# Fitting a nanobody to a stress responsive A/B barrel protein

The starting design is a nanobody that sits against the helices of a stress responsive A/B barrel domain containing protein from Nitzschia inconspicua. Its three binding loops (CDRs) and part of its framework meet the target.

Target sequence: MHVKHIVMFTIQDDAPEEKVEAMKQGLLSLPKLVDGFIGFELGVDLKLAAGQDHPAGKNRSIVWTAWFASVPDYERYNESKEHIALVNDLIKPIIVPGSRAAIQYECH

Starting nanobody: QVQLVESGGGSVQAGGSLRLSCAASGVISKIFLMGWFRQAPGKQREFVAAILIVVDLTYYADSVKGRFTITRDNAKNTMYLQMDSLKPEDTAVYYCNAGEAGNFGEVNDYWGQGTQVTVSS

Backbone model:
């Protein structure tokens, strides 16, 4: 059993580009700083012209996907001080409050 | 395409200090993370410290926090590890590491050849 974690959030319109870049690079550093990653992917919304608004809200700006060999490995990542520092120092300051959407699910 | 050269290793008595340097050269425009790892004989390589270059955000292993300080000189493309209050358990080969942003969210690693640090009682 593998566990996949997917999280999306919206970057504030007025976020400085250097802070957005720092946040992206912070996410990409986590596999080196925290043990247990099988894989990861950082994605940025294409901002396509059509199909971007739905009754439940708009597309998010960015997606972070990471997967682990087990639930305990995901939990170690989630509770790691490196991840917590990234969230508090690099993510929260530049995202739209309430825009975070996340799921963890079993995959093969 | 990226070369990392460590220096500053050596022998010191417990409680002493050393300063490691890592000079980066080559195509370094995509380097976003630099750091130090160490490996003692018969042990797995372990994380020591890292710096996220864009904002100078630093990370430390619990075992070195408060004793080691990582810094960077942007003009010289050189990273430093100031190691204070050294203990015998800090004895290891210290490796410089750099993370390069690849395509599609990939991260490529570059490693130096290592520098020996020995701390005697």
């Amino acid at each position: 059993m593998h566990v996949k974690h997917i999280v999306m959030f919206t970057i504030q319109d007025d976020a400085p580009e250097e802070k957005v870049e720092a946040m992206k690079q912070g996410l990409l550093s986590l596999p080196k700083l925290v043990d247990g990653f099988i894989g990861f992917e950082l994605g940025v919304d294409l901002k396509l012209a059509a199909g971007q608004d739905h009754p439940a809200g708009k597309n998010r700006s960015i997606v972070w996907t990471a997967w682990f060999a087990s639930v305990p490995d995901y939990e170690r990542y989630n509770e790691s001080k490196e991840h917590i520092a990234l969230v508090n120092d690099l993510i929260k300051p530049i995202i739209v409050p309430g825009s975070r959407a996340a799921i963890q699910y079993e995959c093969h | 395409q990226v070369q990392l050269v460590e220096s500053g290793g050596g022998s010191v008595q417990a409680g002493g200090s050393l300063r490691l340097s890592c000079a980066a050269s080559g195509v370094i425009s995509k380097i976003f993370l630099m750091g130090w790892f160490r490996q003692a004989p018969g042990k797995q390589r372990e994380f020591v410290a890292a710096i996220l270059i864009v904002v100078d955000l630093t990370y430390y292993a619990d075992s070195v926090k408060g004793r080691f300080t990582i810094t960077r000189d942007n003009a010289k493309n050189t990273m430093y590890l100031q190691m204070d209050s050294l203990k015998p358990e800090d004895t290891a080969v210290y490796y410089c590491n750099a993370g390069e942003a690849g395509n599609f969210g990939e991260v490529n690693d570059y490693w130096g050849q290592g520098t020996q640090v020995t701390v005697s009682s």

Numbering is sequential along each chain rather than by an antibody scheme. In the binder's CDR1, Phe32 and Leu33 lie along the target helix bearing Gln25, Leu28, Ser29 and Lys32. CDR2 sets Leu52 against target Gln25, and Tyr59 against the target's own Leu33 and Glu82. CDR3 brings Val107 to target Leu28 and Phe40. Salt bridges join binder Asp109 to target Lys32 and binder Asp62 to target Lys81.

All structures and binding effects here are computed, and none has been tested in an experiment. Each variant is made from the best design so far, called the reference, and compared with it.

## CDR2 and position 105 of CDR3

Changing binder Tyr59 to Thr and Gly105 to Ser is predicted to impair binding. The variant has no reliable modeled position on the target. Threonine probably cannot cover target Leu33 and Glu82 as the tyrosine ring does, though the two changes are not separated.

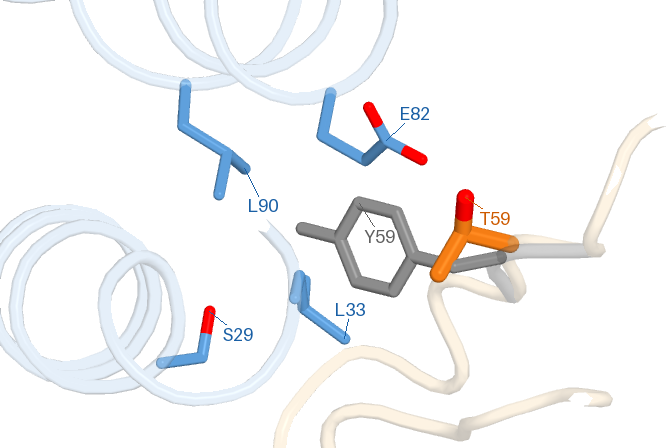
Tyr59 to Thr, overlaid on the reference pose near target Leu33 and Glu82, with the old side chain gray, the new one orange and target residues blue. Each close-up shows one of several predicted models, with close polar atoms joined by dashes; only those that persist from model to model count as bonds in the text.

Binder Leu57 to Asp with Gly105 to Lys is also inferior by the score, and its placement is uncertain. In the reference, Leu57 grazes target Leu90, while Gly105 lies just within reach of target Leu28 and Phe40. Either new charge may sit poorly beside these nonpolar groups.

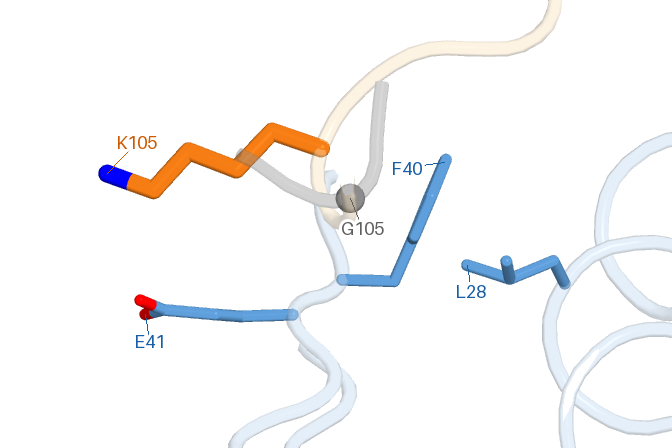
Gly105 to Lys, with target Leu28, Phe40 and Glu41.

On its own, binder Gly105 to Arg is predicted to destabilize the complex. No dependable pose emerges, so contacts cannot explain why. A positive charge may be unwelcome on a surface that already carries target Lys24 and Lys32. The starting design remains the reference.

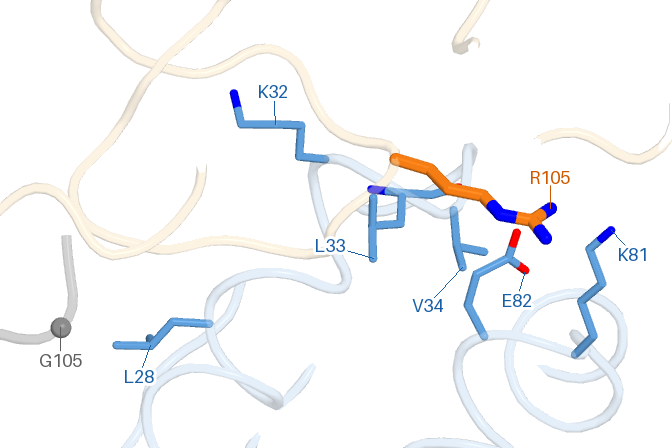
Gly105 to Arg, overlaid on the reference pose, with target residues including Leu28 and Lys32.

## Along the helix from Gln25 to Lys32

Binder Gly99 to Leu is predicted to improve binding greatly. The glycine makes no consistent target contact, whereas leucine rests against target Lys32. Lysine has a long hydrocarbon stem beneath its charged tip, and covering that stem plausibly explains the gain. It comes even though binder Asn97 loses its hydrogen bond to Lys32 and binder Phe32 loses contact with target Ser29. This variant becomes the reference.

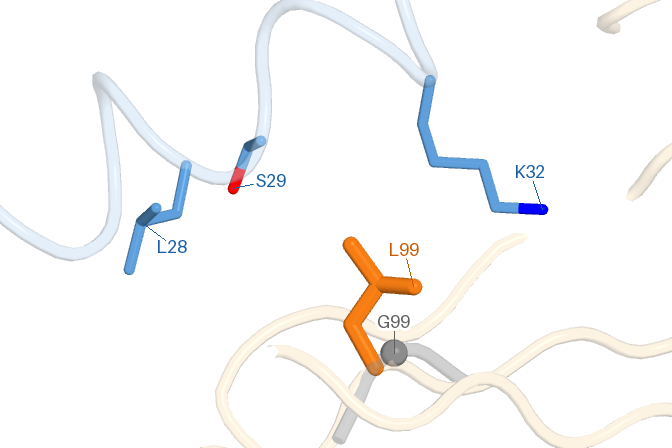
Gly99 to Leu, with target Leu28, Ser29 and Lys32.

With binder Phe32 to Met and Leu52 to Ile, the design is far inferior by the score. Methionine keeps the ring's partners, target Gln25 and Leu28, but Ile52 gives up Gln25 and only brushes target Gly26. Binder Leu33 also shifts from target Lys32 to target Leu33, suggesting a disturbed fit along the helix.

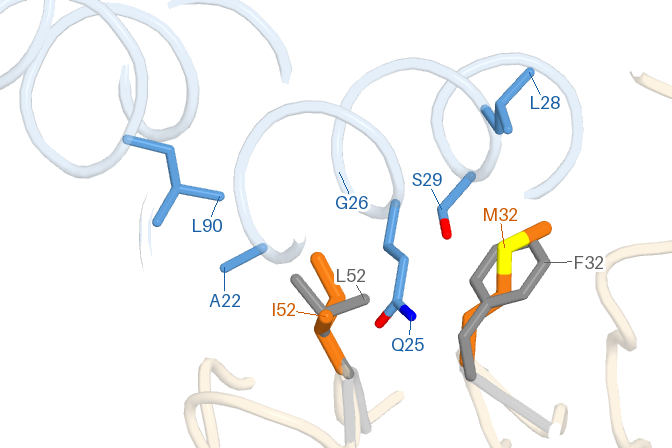
Phe32 to Met and Leu52 to Ile, with target Gln25, Gly26 and Leu28.

Pairing binder Leu52 to Thr with Asp109 to Gly is predicted to destabilize the complex severely. The changes remove both the leucine that lies against target Gln25 and the carboxylate that pairs with target Lys32, and the nanobody can no longer be placed with confidence. Either loss could be responsible.

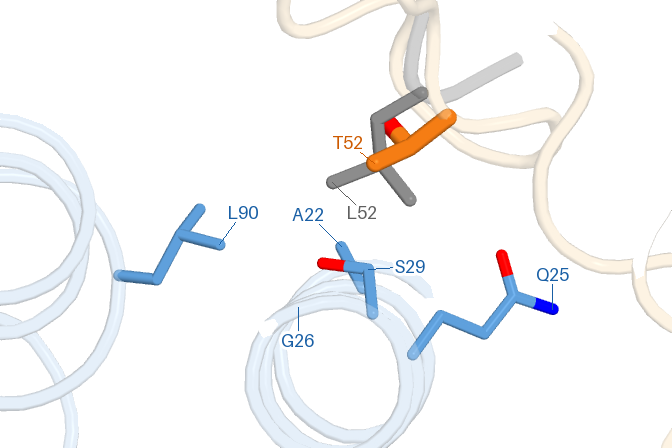
Leu52 to Thr, with target Gln25, Gly26 and Ser29.

Binder Phe32 to Tyr together with Leu99 to Ile is predicted to impair binding sharply. Tyr32 still meets target Gln25 and Leu28, and Ile99 still meets target Lys32. Elsewhere, binder Leu52 gains target Gly26 while binder Val107 loses target Leu28. These modest differences do not readily explain so large a drop.

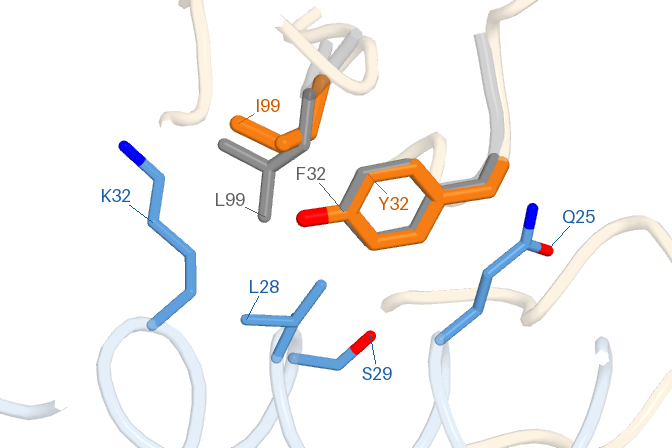
Phe32 to Tyr and Leu99 to Ile, with target Gln25, Leu28 and Lys32.

The variant carrying binder Leu33 to Gln and Val107 to Tyr is far inferior by the score and finds no convincing pose. In the reference, binder Leu33 lies against target Ser29 and Lys32, and Val107 against target Leu28. A polar amide may be a poor substitute at the first site, or a large ring may crowd the second.

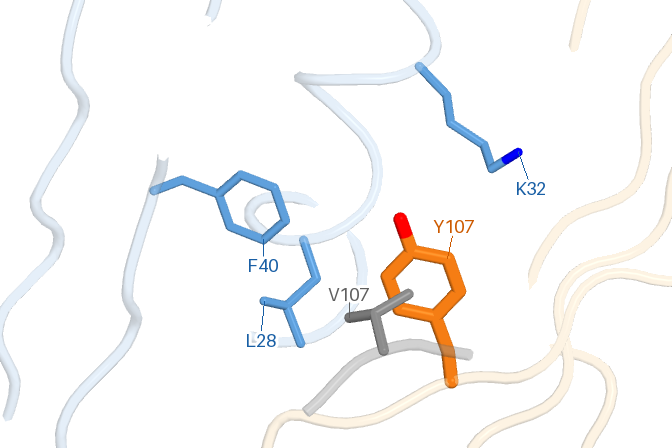
Val107 to Tyr, with target Leu28, Lys32 and Phe40.

Changing binder Phe32 to Met and Leu33 to Ala is predicted to destabilize the complex greatly, again leaving its arrangement uncertain. The original pair covers target Gln25, Leu28, Ser29 and Lys32. A flexible chain and a lone methyl group probably offer this stretch too little shaped, nonpolar surface.

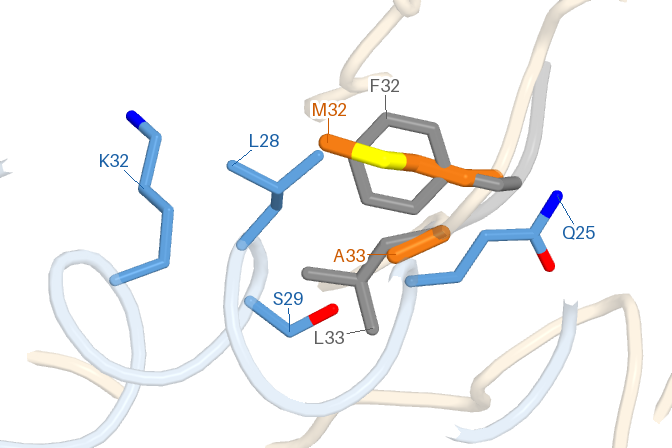
Phe32 to Met and Leu33 to Ala, overlaid on the reference pose, with target Gln25, Leu28, Ser29 and Lys32.

Binder Leu52 to Ile, this time alone, is predicted to impair binding strongly. Close contact with target Gln25 gives way to glancing contact with Gln25, Gly26 and Ser29. Binder Leu33 loses target Lys32, and binder Val54 loses target Ala22. Isoleucine matches leucine in size but branches nearer the backbone, so shape is the likely problem. This change could also account for the earlier result when it accompanies Met32.

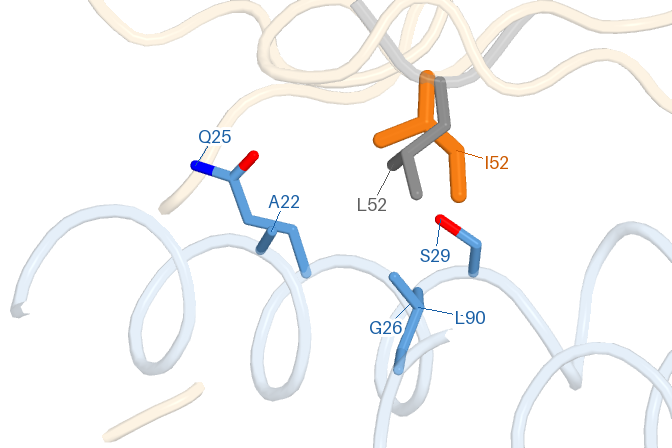
Leu52 to Ile, with target Ala22, Gln25, Gly26 and Ser29.

## The helix flanks and neighboring strand

Binder Leu57 to Met with Gly105 to Ser is predicted to stabilize the complex, and both changes enter the reference. Leu57 has no steady partner in the preceding reference, but the longer methionine reaches target Asp89 and Leu90. Ser105 meets target Glu41 and Leu42, where glycine only skims Leu28. Binder Phe32 also regains target Ser29, and binder Leu52 adds target Gly26. The wider footprint probably helps, though neither change can take sole credit.

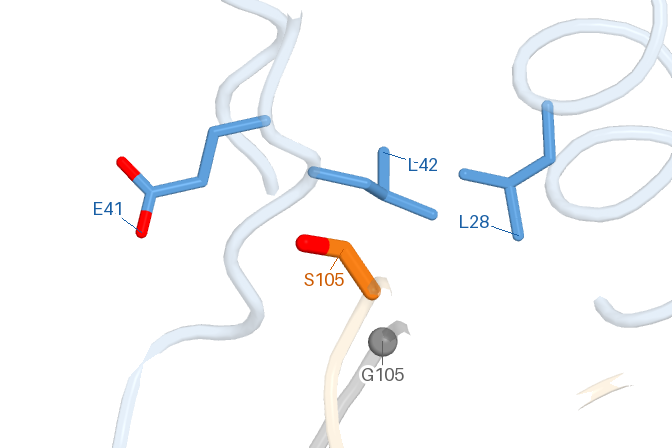
Gly105 to Ser, with target Leu28, Glu41 and Leu42.

Changing binder Phe32 to Tyr and Ser105 back to Gly gives a variant that is inferior by the score. Tyrosine forms a hydrogen bond to the backbone of target Leu28 but loses Ser29. Glycine leaves only faint contact with the strand, and binder Leu52 loses target Gly26. The new hydrogen bond apparently does not make up for the lost packing.

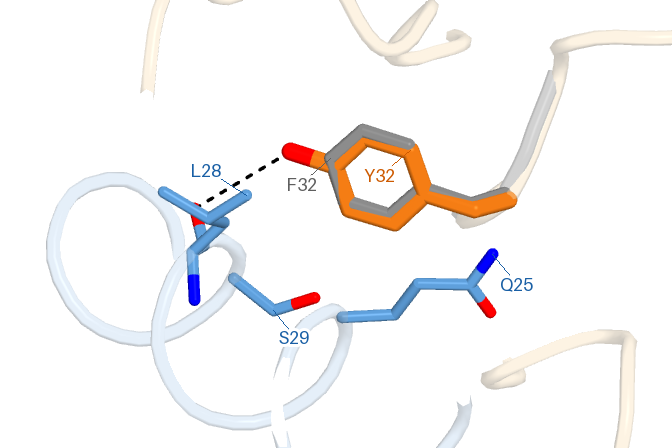
Phe32 to Tyr, with target Gln25, Leu28 and Ser29.

Binder Val54 to Ser plus Tyr59 to Arg is predicted to impair binding severely. Ser54 trades contact with target Ala22 for a hydrogen bond to Gln25, while Arg59 keeps target Glu82 but loses target Leu33. Although binder Val55 picks up target Leu90, binder Leu33 loses target Lys32, binder Ser105 loses target Glu41, and binder Tyr60 loses its backbone hydrogen bond to target Lys81. More polar side chains seem a poor exchange at one or both positions.

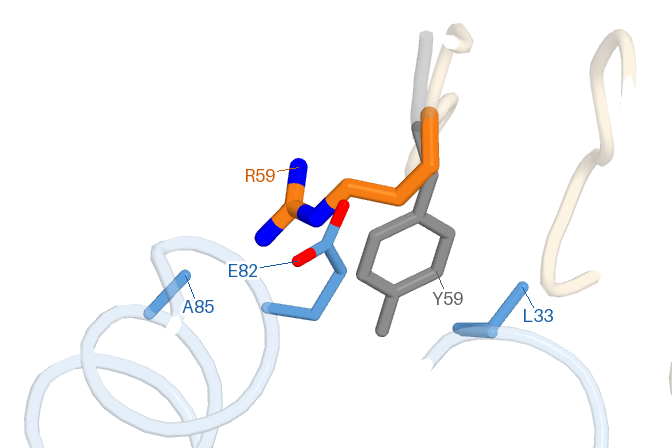
Tyr59 to Arg, with target Leu33, Glu82 and Ala85.

Binder Val54 to Leu plus Ser105 to Phe is predicted to improve binding, and this variant becomes the reference. Leu54 keeps target Ala22 and extends to Glu18 and Glu21. Phe105 leaves target Glu41 and spans helix and strand, touching Lys24, Leu28, Leu42 and Val44, a largely nonpolar patch that should suit an aromatic ring. Binder Val55 gains target Ala22, while binder Leu52 loses target Gly26. Either larger side chain, or both, may supply the benefit.

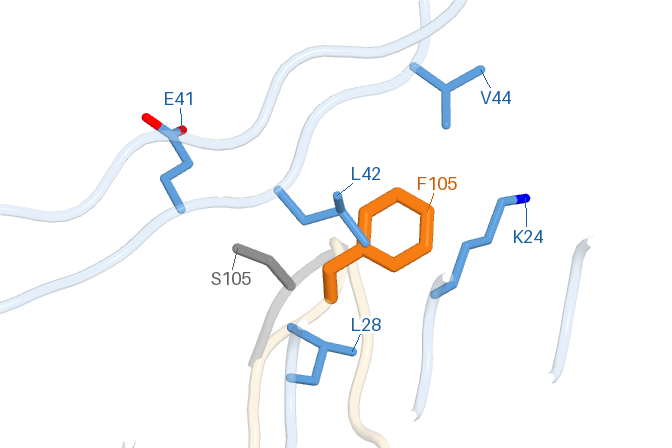
Ser105 to Phe, with target Lys24, Leu28, Leu42 and Val44.

Binder Phe105 to Tyr leaves predicted binding essentially unchanged, so the reference keeps Phe105. The ring retains its partners, and its hydroxyl adds a hydrogen bond to target Lys24. That bond may do little more than replace the ones both groups would make with water.

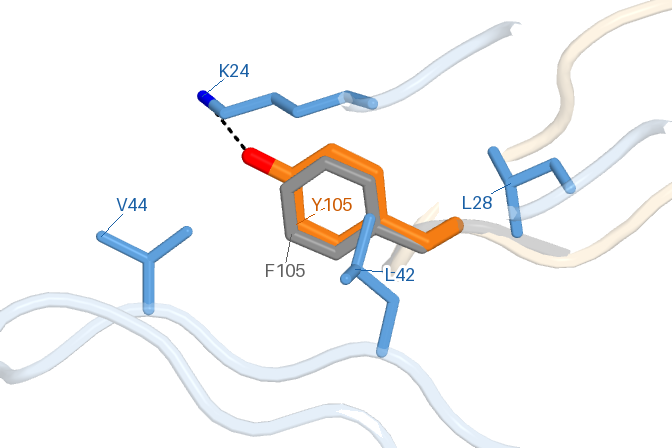
Phe105 to Tyr, with target Lys24, Leu28, Leu42 and Val44.

## Beside target Lys32 and Leu33

Binder Ala50 to Ser with Leu99 to Asn is predicted to destabilize the complex. The contacts offer no clear reason, since position 50 still only grazes target Leu33 and Asn99 still lies against target Lys32. Perhaps a polar amide covers the lysine's stem less favorably than leucine does.

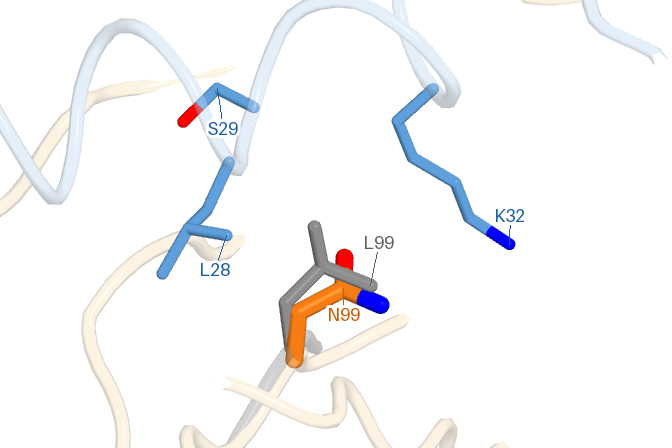
Leu99 to Asn, with target Leu28, Ser29 and Lys32.

## The interface as a whole

The best design carries Val54 to Leu, Leu57 to Met, Gly99 to Leu and Gly105 to Phe. It is far superior to the start by the score, and its interface is modeled with confidence.

Final nanobody: QVQLVESGGGSVQAGGSLRLSCAASGVISKIFLMGWFRQAPGKQREFVAAILILVDMTYYADSVKGRFTITRDNAKNTMYLQMDSLKPEDTAVYYCNALEAGNFFEVNDYWGQGTQVTVSS

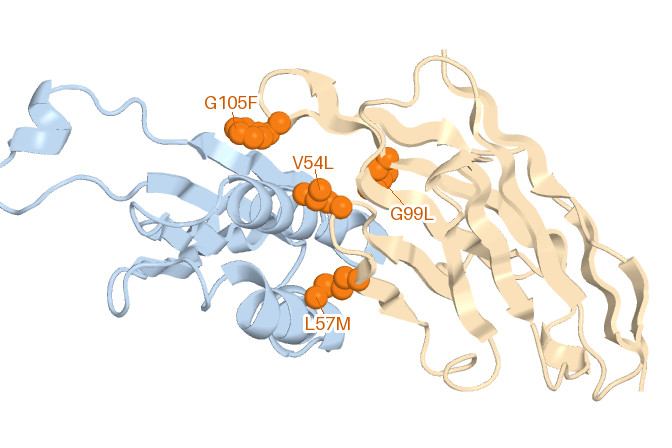
The final complex, with the target pale blue, the binder pale orange and side chains that differ from the start as orange spheres.

The predictions favor closely fitted, mostly nonpolar side chains along the target helix from Gln25 to Leu33: binder Phe32, Leu33, Leu52, Tyr59 and Val107. At target Lys32, they favor binder Leu99 alongside the side chain and Asp109 paired with its charge. Farther out, they favor leucine at binder position 54, methionine at 57, and an aromatic ring, Phe or Tyr, at 105. Many of these preferences rest on paired changes, with the most direct evidence at binder positions 52 and 99.

The same predictions argue against isoleucine at binder position 52, a positive charge at 105, and trading established packing for smaller or more polar groups. An extra hydrogen bond is no assurance of better predicted binding on this surface, where the gains accompany side chains that reach more of the target while preserving the central fit.